Student: What surface does this minibinder cover on its target, a HEPN domain-containing protein?

The target sequence: MEENSYFAFAERDYQFFSRVREAGFSGEALAALGQNICERYLKHIVDIHAEPGDEPGTLKKESVLRTHSLHRLIRYLKEELALEIPAQTEKILKRIDIFSIATTEPGDDSFIPSEEDIEDAWEAVLQTRRFVGNVIRAMERT

The 66-residue starting binder: SYKEFLLDENELEEADLKDQISILEEFLERAKKKGDKKSQKNYQAQIKKVEKMLKKTQEKIAELKQ

The two are predicted to dock like this:
Amino acid sequence: MEENSYFAFAERDYQFFSRVREAGFSGEALAALGQNICERYLKHIVDIHAEPGDEPGTLKKESVLRTHSLHRLIRYLKEELALEIPAQTEKILKRIDIFSIATTEPGDDSFIPSEEDIEDAWEAVLQTRRFVGNVIRAMERT
Amino acid sequence: SYKEFLLDENELEEADLKDQISILEEFLERAKKKGDKKSQKNYQAQIKKVEKMLKKTQEKIAELKQ
Repeated sequence: MEENSYFAFAERDYQFFSRVREAGFSGEALAALGQNICERYLKHIVDIHAEPGDEPGTLKKESVLRTHSLHRLIRYLKEELALEIPAQTEKILKRIDIFSIATTEPGDDSFIPSEEDIEDAWEAVLQTRRFVGNVIRAMERT
Repeated sequence: SYKEFLLDENELEEADLKDQISILEEFLERAKKKGDKKSQKNYQAQIKKVEKMLKKTQEKIAELKQ
């Protein structure tokens, strides 16, 4: 597996997240980690699948690869790549999207990720990993 | 033009942030039905964060239309 790819980055952090949970540990940082893992899995699809043919398409691909928004990545996969995302997976991804900025700045609009948030982040990672794996396998069959 | 590209990108972000609020409101409503006040407070804080992001995006859109 290529060590310097979005997929490889996501897989290593997925394994770390998995080991932390298996050991019975938890922490606020896991919410952001889960969002970041999902972000990289989806970016891998963009990286290997998108072939823009003009300048607007190239700018859009570059923009989506810079985003931290799971909403933006989902839109790109559906509209530009015509991929079907399971509804359950799309919903949990949209639910955890805000975790990219969890605990980044104190303030009256700050939140501290709960245990439920961390569980949702883990569920999103599992579903996204399955989805990306299915996309990769489908591409290999053609 | 690059300005038109930025306007399009920000208008899409505005739509995405509104959708994100709608999703979080659904989770908030479920927490209310369960009487789970800790989750209610957490979802409300998350909605407030997204609302601030939405306001900033709307300001960028207004600037780009000048």

Tutor: It covers several helices and adjoining loops, where basic and acidic patches flank a few hydrophobic side chains. Two binder helices lie across them. All structures and outcomes here are computed predictions about that interface, not measurements.

Student: The start is our first working design. Should the binder swaps Ile23Tyr + Glu26Asp be avoided?

Tutor: Yes, predicted binding drops. Ile23, in the first helix, rests against target Lys94 and Arg95, while tyrosine trades Arg95 for Lys91. Position 26 loses its salt bridge to target Lys91, probably because aspartate is shorter.

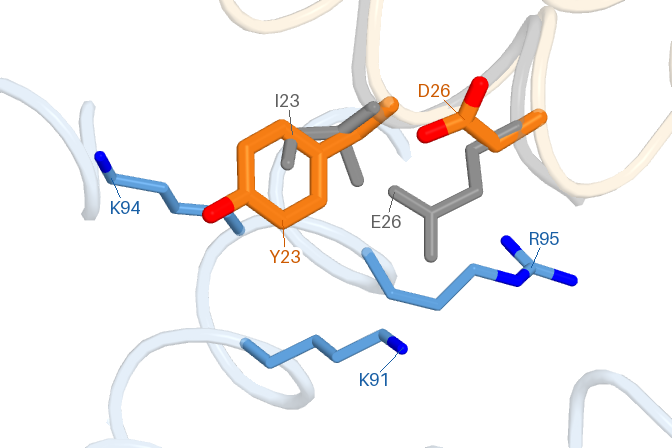
Ile23Tyr + Glu26Asp near target Lys91, Lys94 and Arg95, with old side chains gray, new ones orange and target residues blue. These views use one predicted model apiece and draw its polar contacts as dashes; only those that persist from model to model count as bonds in the text.

Student: Weaker or stronger: the binder with Ile23Met + Leu24Phe?

Tutor: Much weaker, by prediction. Methionine keeps isoleucine's partners, and Phe24 reaches target Ile98. However, binder Asp19 loses target His71, and binder Glu26 loses its salt bridge. The added bulk may disturb how the helix sits.

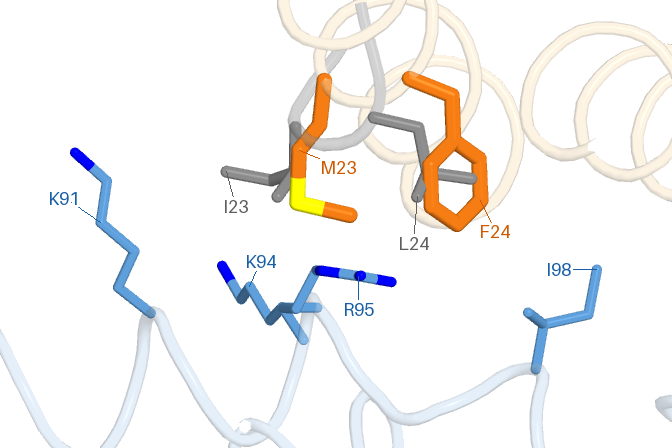
Ile23Met + Leu24Phe beside target Lys91, Lys94, Arg95 and Ile98.

Student: Should Asp8Glu + Phe27Leu be considered a gain-of-binding variant?

Tutor: Yes, it gains predicted binding and becomes the working design. Glu8 just reaches target Lys60, where aspartate has no steady contact, and Leu27 stays against target Arg95. The binder shifts, bringing its Leu24 onto target Ile98 and its Gln20 into a hydrogen bond with target Asp97, though some other polar contacts go. Either swap could be responsible.

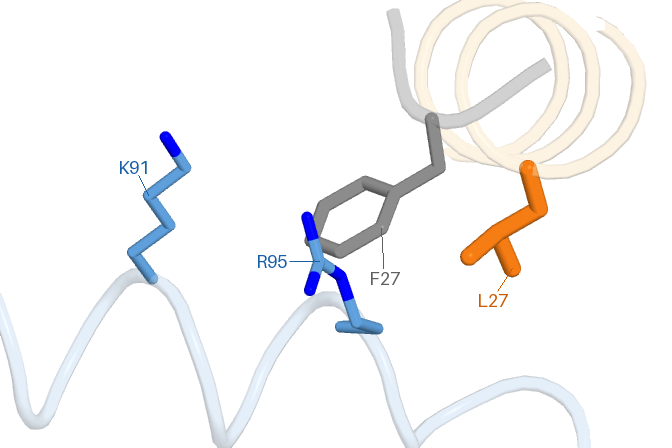
Phe27Leu with target Lys91 and Arg95.

Student: Is Gln46Asp + Lys49Arg likely to strengthen binding?

Tutor: No, it is predicted to be about neutral, so neither swap stays. In the second helix, position 46 moves its hydrogen bond from the backbone of target Asp109 to that of Phe111. Arg49 bonds to target Ser110, where lysine only grazes the surface. Losing the bond from binder Gln20 to target Asp97 may offset that.

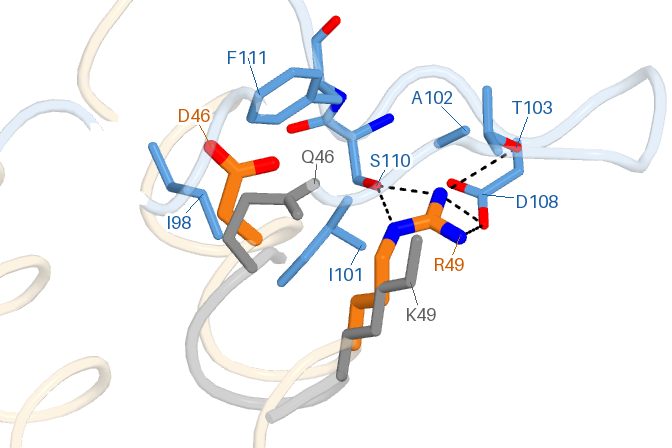
Gln46Asp + Lys49Arg near target Ile101, Thr103, Ser110 and Phe111.

Student: Should Leu12Tyr + Lys52Arg be avoided?

Tutor: No, it boosts modelled binding, giving a new working design. Like leucine, Tyr12 lies against target Arg75, but its hydroxyl also allows a hydrogen bond to target Glu79. Arg52 forms a salt bridge with target Asp109, where lysine has no steady partner. Both additions plausibly help.

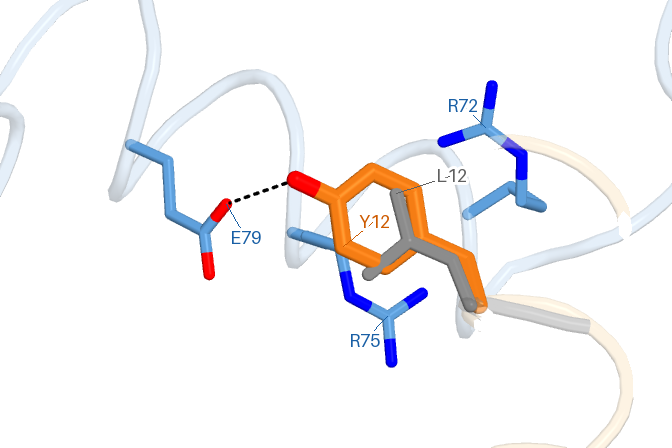
Leu12Tyr among target Arg72, Arg75 and Glu79.

Student: Weaker or stronger with Glu9Gln + Tyr43His?

Tutor: Weaker, the predictions say. Glu9 has a salt bridge to target Arg72 and a hydrogen bond to Ser63, whereas uncharged glutamine only hydrogen-bonds to Arg72. Tyr43 contacts target Phe111 and bonds to Asp117, while the smaller histidine hardly reaches the target. Both helices appear to lose support.

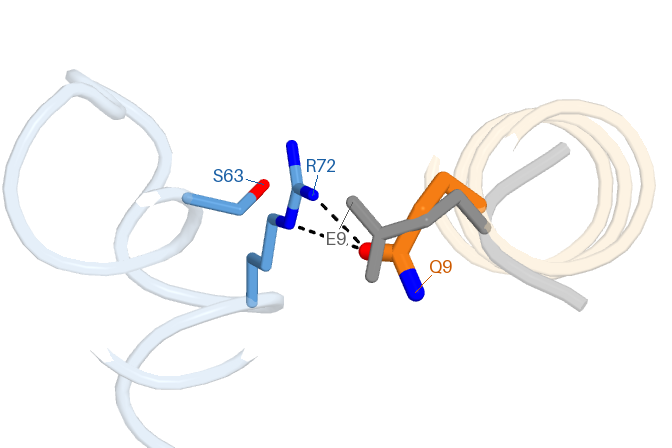
Glu9Gln facing target Ser63 and Arg72.

Student: Does Gln20Ile + Asn42Ser count as a gain-of-binding variant?

Tutor: Yes, computed binding improves, and this becomes the working design. Position 20 moves from target Ile98 to His71, whose ring may suit a nonpolar neighbor. Ser42 keeps asparagine's hydrogen bond to the backbone of target Ile112. Binder Lys38 and Lys49 gain contacts with target Ile112 and Thr103 respectively, although binder Arg52 loses its salt bridge.

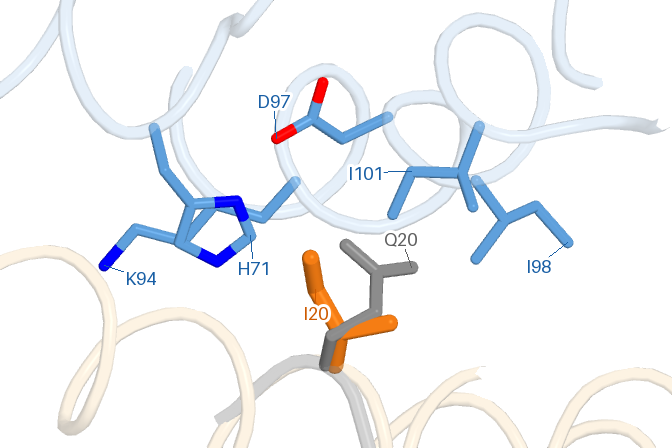
Gln20Ile near target His71, Asp97 and Ile98.

Student: Is Asp19Trp + Ile23Thr likely to strengthen binding?

Tutor: No, it is expected to weaken it greatly. Trp19 spreads over target His71, Ile74, Lys94 and Asp97 but lacks aspartate's hydrogen bond to His71. Thr23 adds a bond to the backbone of target Lys94. Farther along, binder Glu9 loses its salt bridge and Tyr12 its hydrogen bond, so fitting tryptophan may cost more than it brings.

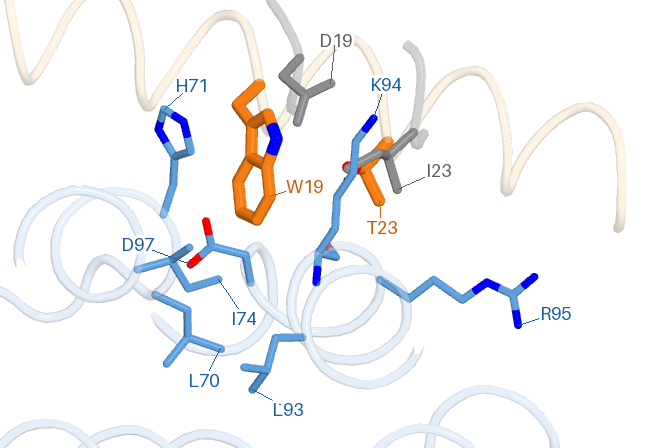
Asp19Trp + Ile23Thr with target His71, Ile74, Lys94, Arg95 and Asp97.

Student: Should Asp16Thr + Ala45Val be avoided?

Tutor: Yes, modelled binding falls. Thr16 still touches target His71 but has no charge to keep aspartate's salt bridge with Arg75. Valine meets target Asp109 just as alanine does. The lost bridge is a likely cause, though binder Tyr12 and Lys49 also lose hydrogen bonds.

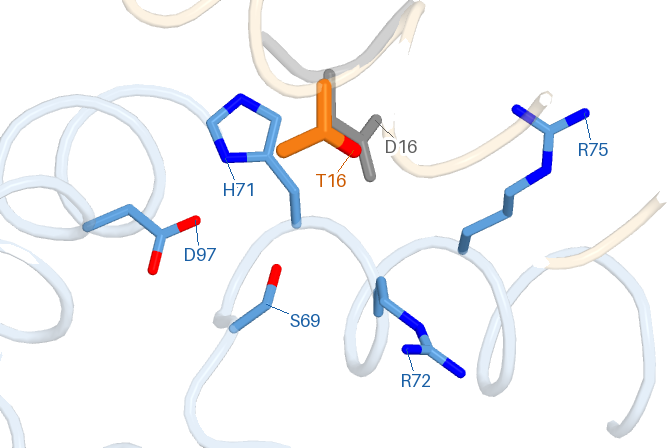
Asp16Thr beside target His71, Arg72 and Arg75.

Student: Weaker or stronger: the binder with Asp16Glu + Gln46Asp?

Tutor: Far weaker, as computed. Glu16 keeps the bridge to target Arg75 and adds contact with Arg72, while Asp46 again switches backbone partners. Binder Glu8 loses a salt bridge to target Lys60, and Tyr12 its bond to target Glu79. Contacts at the swapped positions don't explain so large a drop.

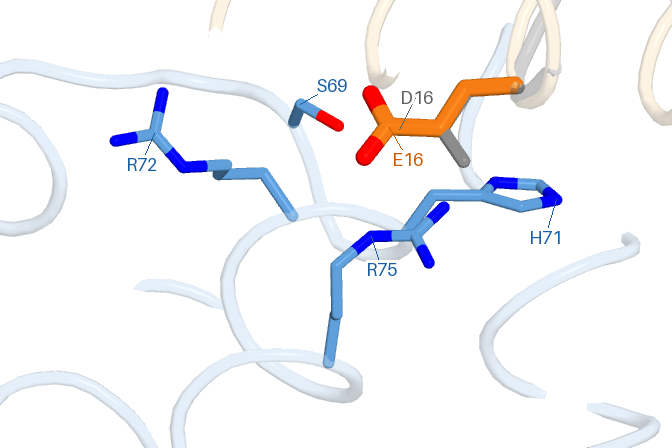
Asp16Glu near target Ser69, His71, Arg72 and Arg75.

Student: Should Ile23Leu + Gln46Glu be considered a gain-of-binding variant?

Tutor: No, it loses predicted binding. Leucine, branched differently, keeps target Lys94 but loses Arg95. Glu46 stays against target Phe111 without bonding to the Asp109 backbone, perhaps because glutamate lacks glutamine's hydrogen-donating amide.

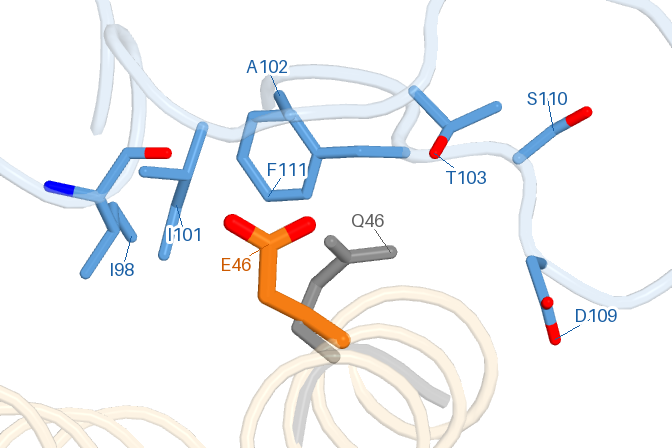
Gln46Glu alongside target Asp109, Ser110 and Phe111.

Student: Is Ile20Tyr + Arg52Met likely to strengthen binding?

Tutor: No, the prediction is roughly neutral, and the working design stands. Tyr20 keeps target His71 and adds hydrogen bonds to Ser69 and Asp97. It also reaches target Ile101, which binder Met53 leaves, possibly an even exchange. Met52 gives up only a faint contact with target Asp109.

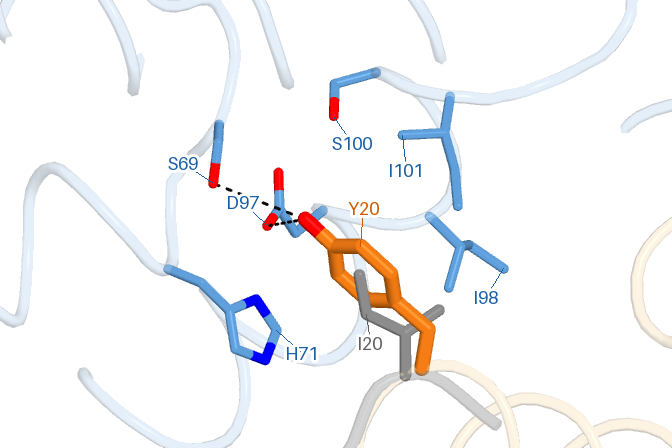
Ile20Tyr among target Ser69, His71, Asp97 and Ile101.

Student: Should Glu8Lys + Lys49Val be avoided?

Tutor: Yes, expected binding drops sharply. Lys8 replaces the salt bridge to target Lys60 with a charge that may repel it. Val49 touches target Asp109 and Ser110 but cannot make lysine's hydrogen bonds to Thr103 and the Ile101 backbone. The binder shifts, and its Phe5 leaves target Leu59 and Lys60.

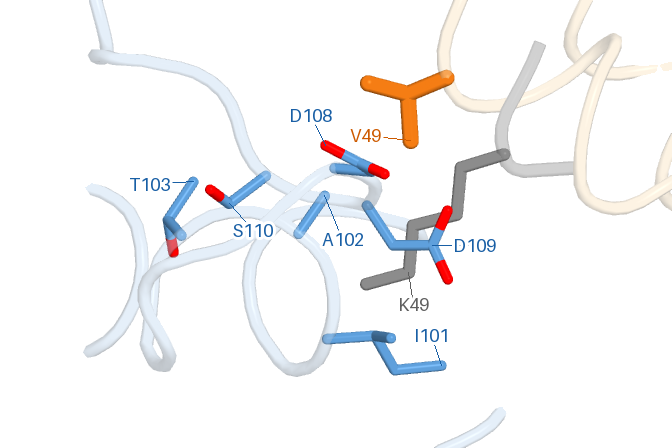
Lys49Val near target Ile101, Thr103, Asp109 and Ser110.

Student: Weaker or stronger with Phe5Tyr + Ala45Pro?

Tutor: Neither, by prediction, so the working design stays. Tyr5 keeps target Leu59 but loses Lys60 and Ser63. Pro45 holds alanine's contact with target Asp109, although proline generally strains helices. New contacts from binder Gln46 to target Ala102 and Thr103 may compensate.

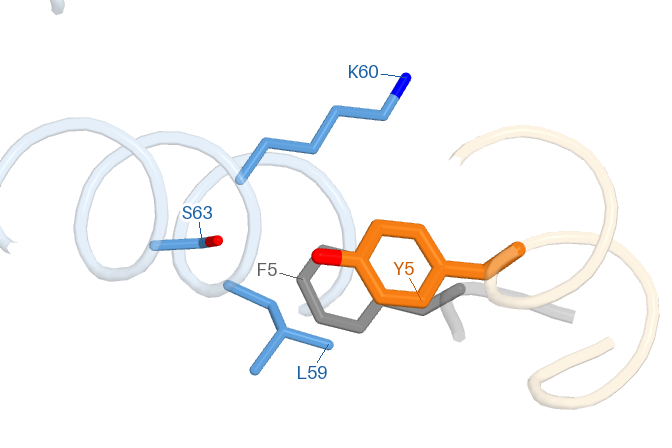
Phe5Tyr with target Leu59, Lys60 and Ser63.

Student: Is Asp16Thr + Gln46Asp a gain-of-binding variant?

Tutor: No, the predicted loss is large. Thr16 again forfeits the bridge to target Arg75. This time Asp46 loses target Asp109 and Phe111 altogether and merely brushes Ile98. Loosening both helices at once may explain the size.

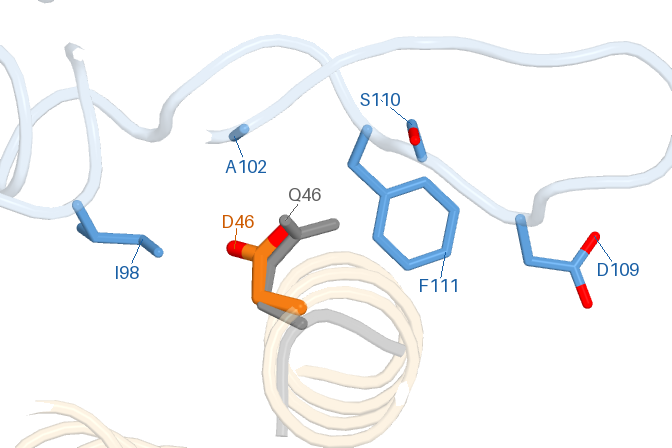
Gln46Asp near target Ile98, Asp109 and Phe111.

Student: Is Ile20Val + Tyr43Trp likely to strengthen binding?

Tutor: No, computed binding hardly changes, and neither swap is kept. The smaller Val20 only skims target His71. Trp43 loses tyrosine's hydrogen bond to target Asp117 but still covers that residue and Phe111, suggesting that a large ring may suffice there.

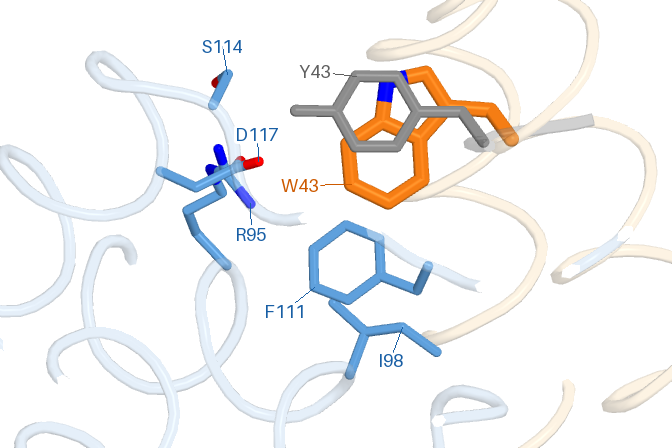
Tyr43Trp beside target Arg95, Phe111 and Asp117.

Student: Which design comes out best overall?

Tutor: The working design carrying Asp8Glu + Leu12Tyr + Gln20Ile + Phe27Leu + Asn42Ser + Lys52Arg. It is predicted to bind far better than the start, with a confidently modelled interface.

Its sequence: SYKEFLLEENEYEEADLKDIISILEELLERAKKKGDKKSQKSYQAQIKKVERMLKKTQEKIAELKQ

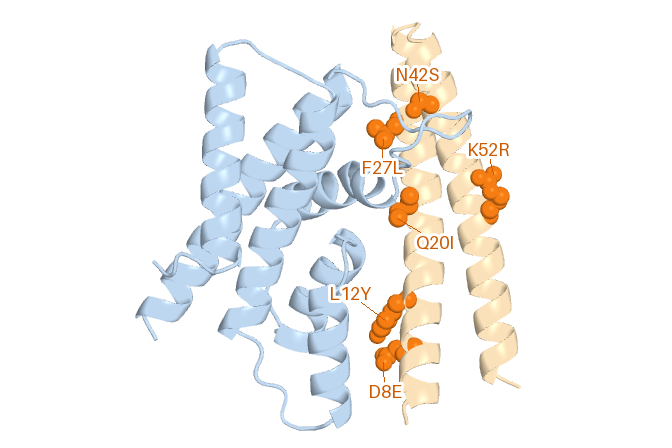
The final complex, with the target pale blue, the binder pale orange and side chains that differ from the start as orange spheres.

Student: So what does this target want from a binder?

Tutor: Because the swaps come in pairs, individual preferences are inferences. On the first helix, the predictions favor acids facing basic residues: binder Glu8, Glu9 and Asp16 against target Lys60, Arg72 and Arg75, with Asp19 bonding to target His71. Around them, they favor an aromatic ring at 5, a tyrosine at 12 reaching target Glu79, and Ile23 and Leu27 along target Arg95. Position 20 accepts isoleucine, valine or tyrosine.

On the second helix, they favor a large aromatic at 43 against target Phe111, and polar side chains that bond to the target's backbone, as Ser42, Gln46 and Lys49 do.

They disfavor removing or reversing those first-helix charges, replacing Ile23, and adding bulk at 19 or 24. An acid at 46 is risky, being neutral only alongside Lys49Arg. Above all, they suggest caution when a new local contact costs established ones elsewhere along the helices.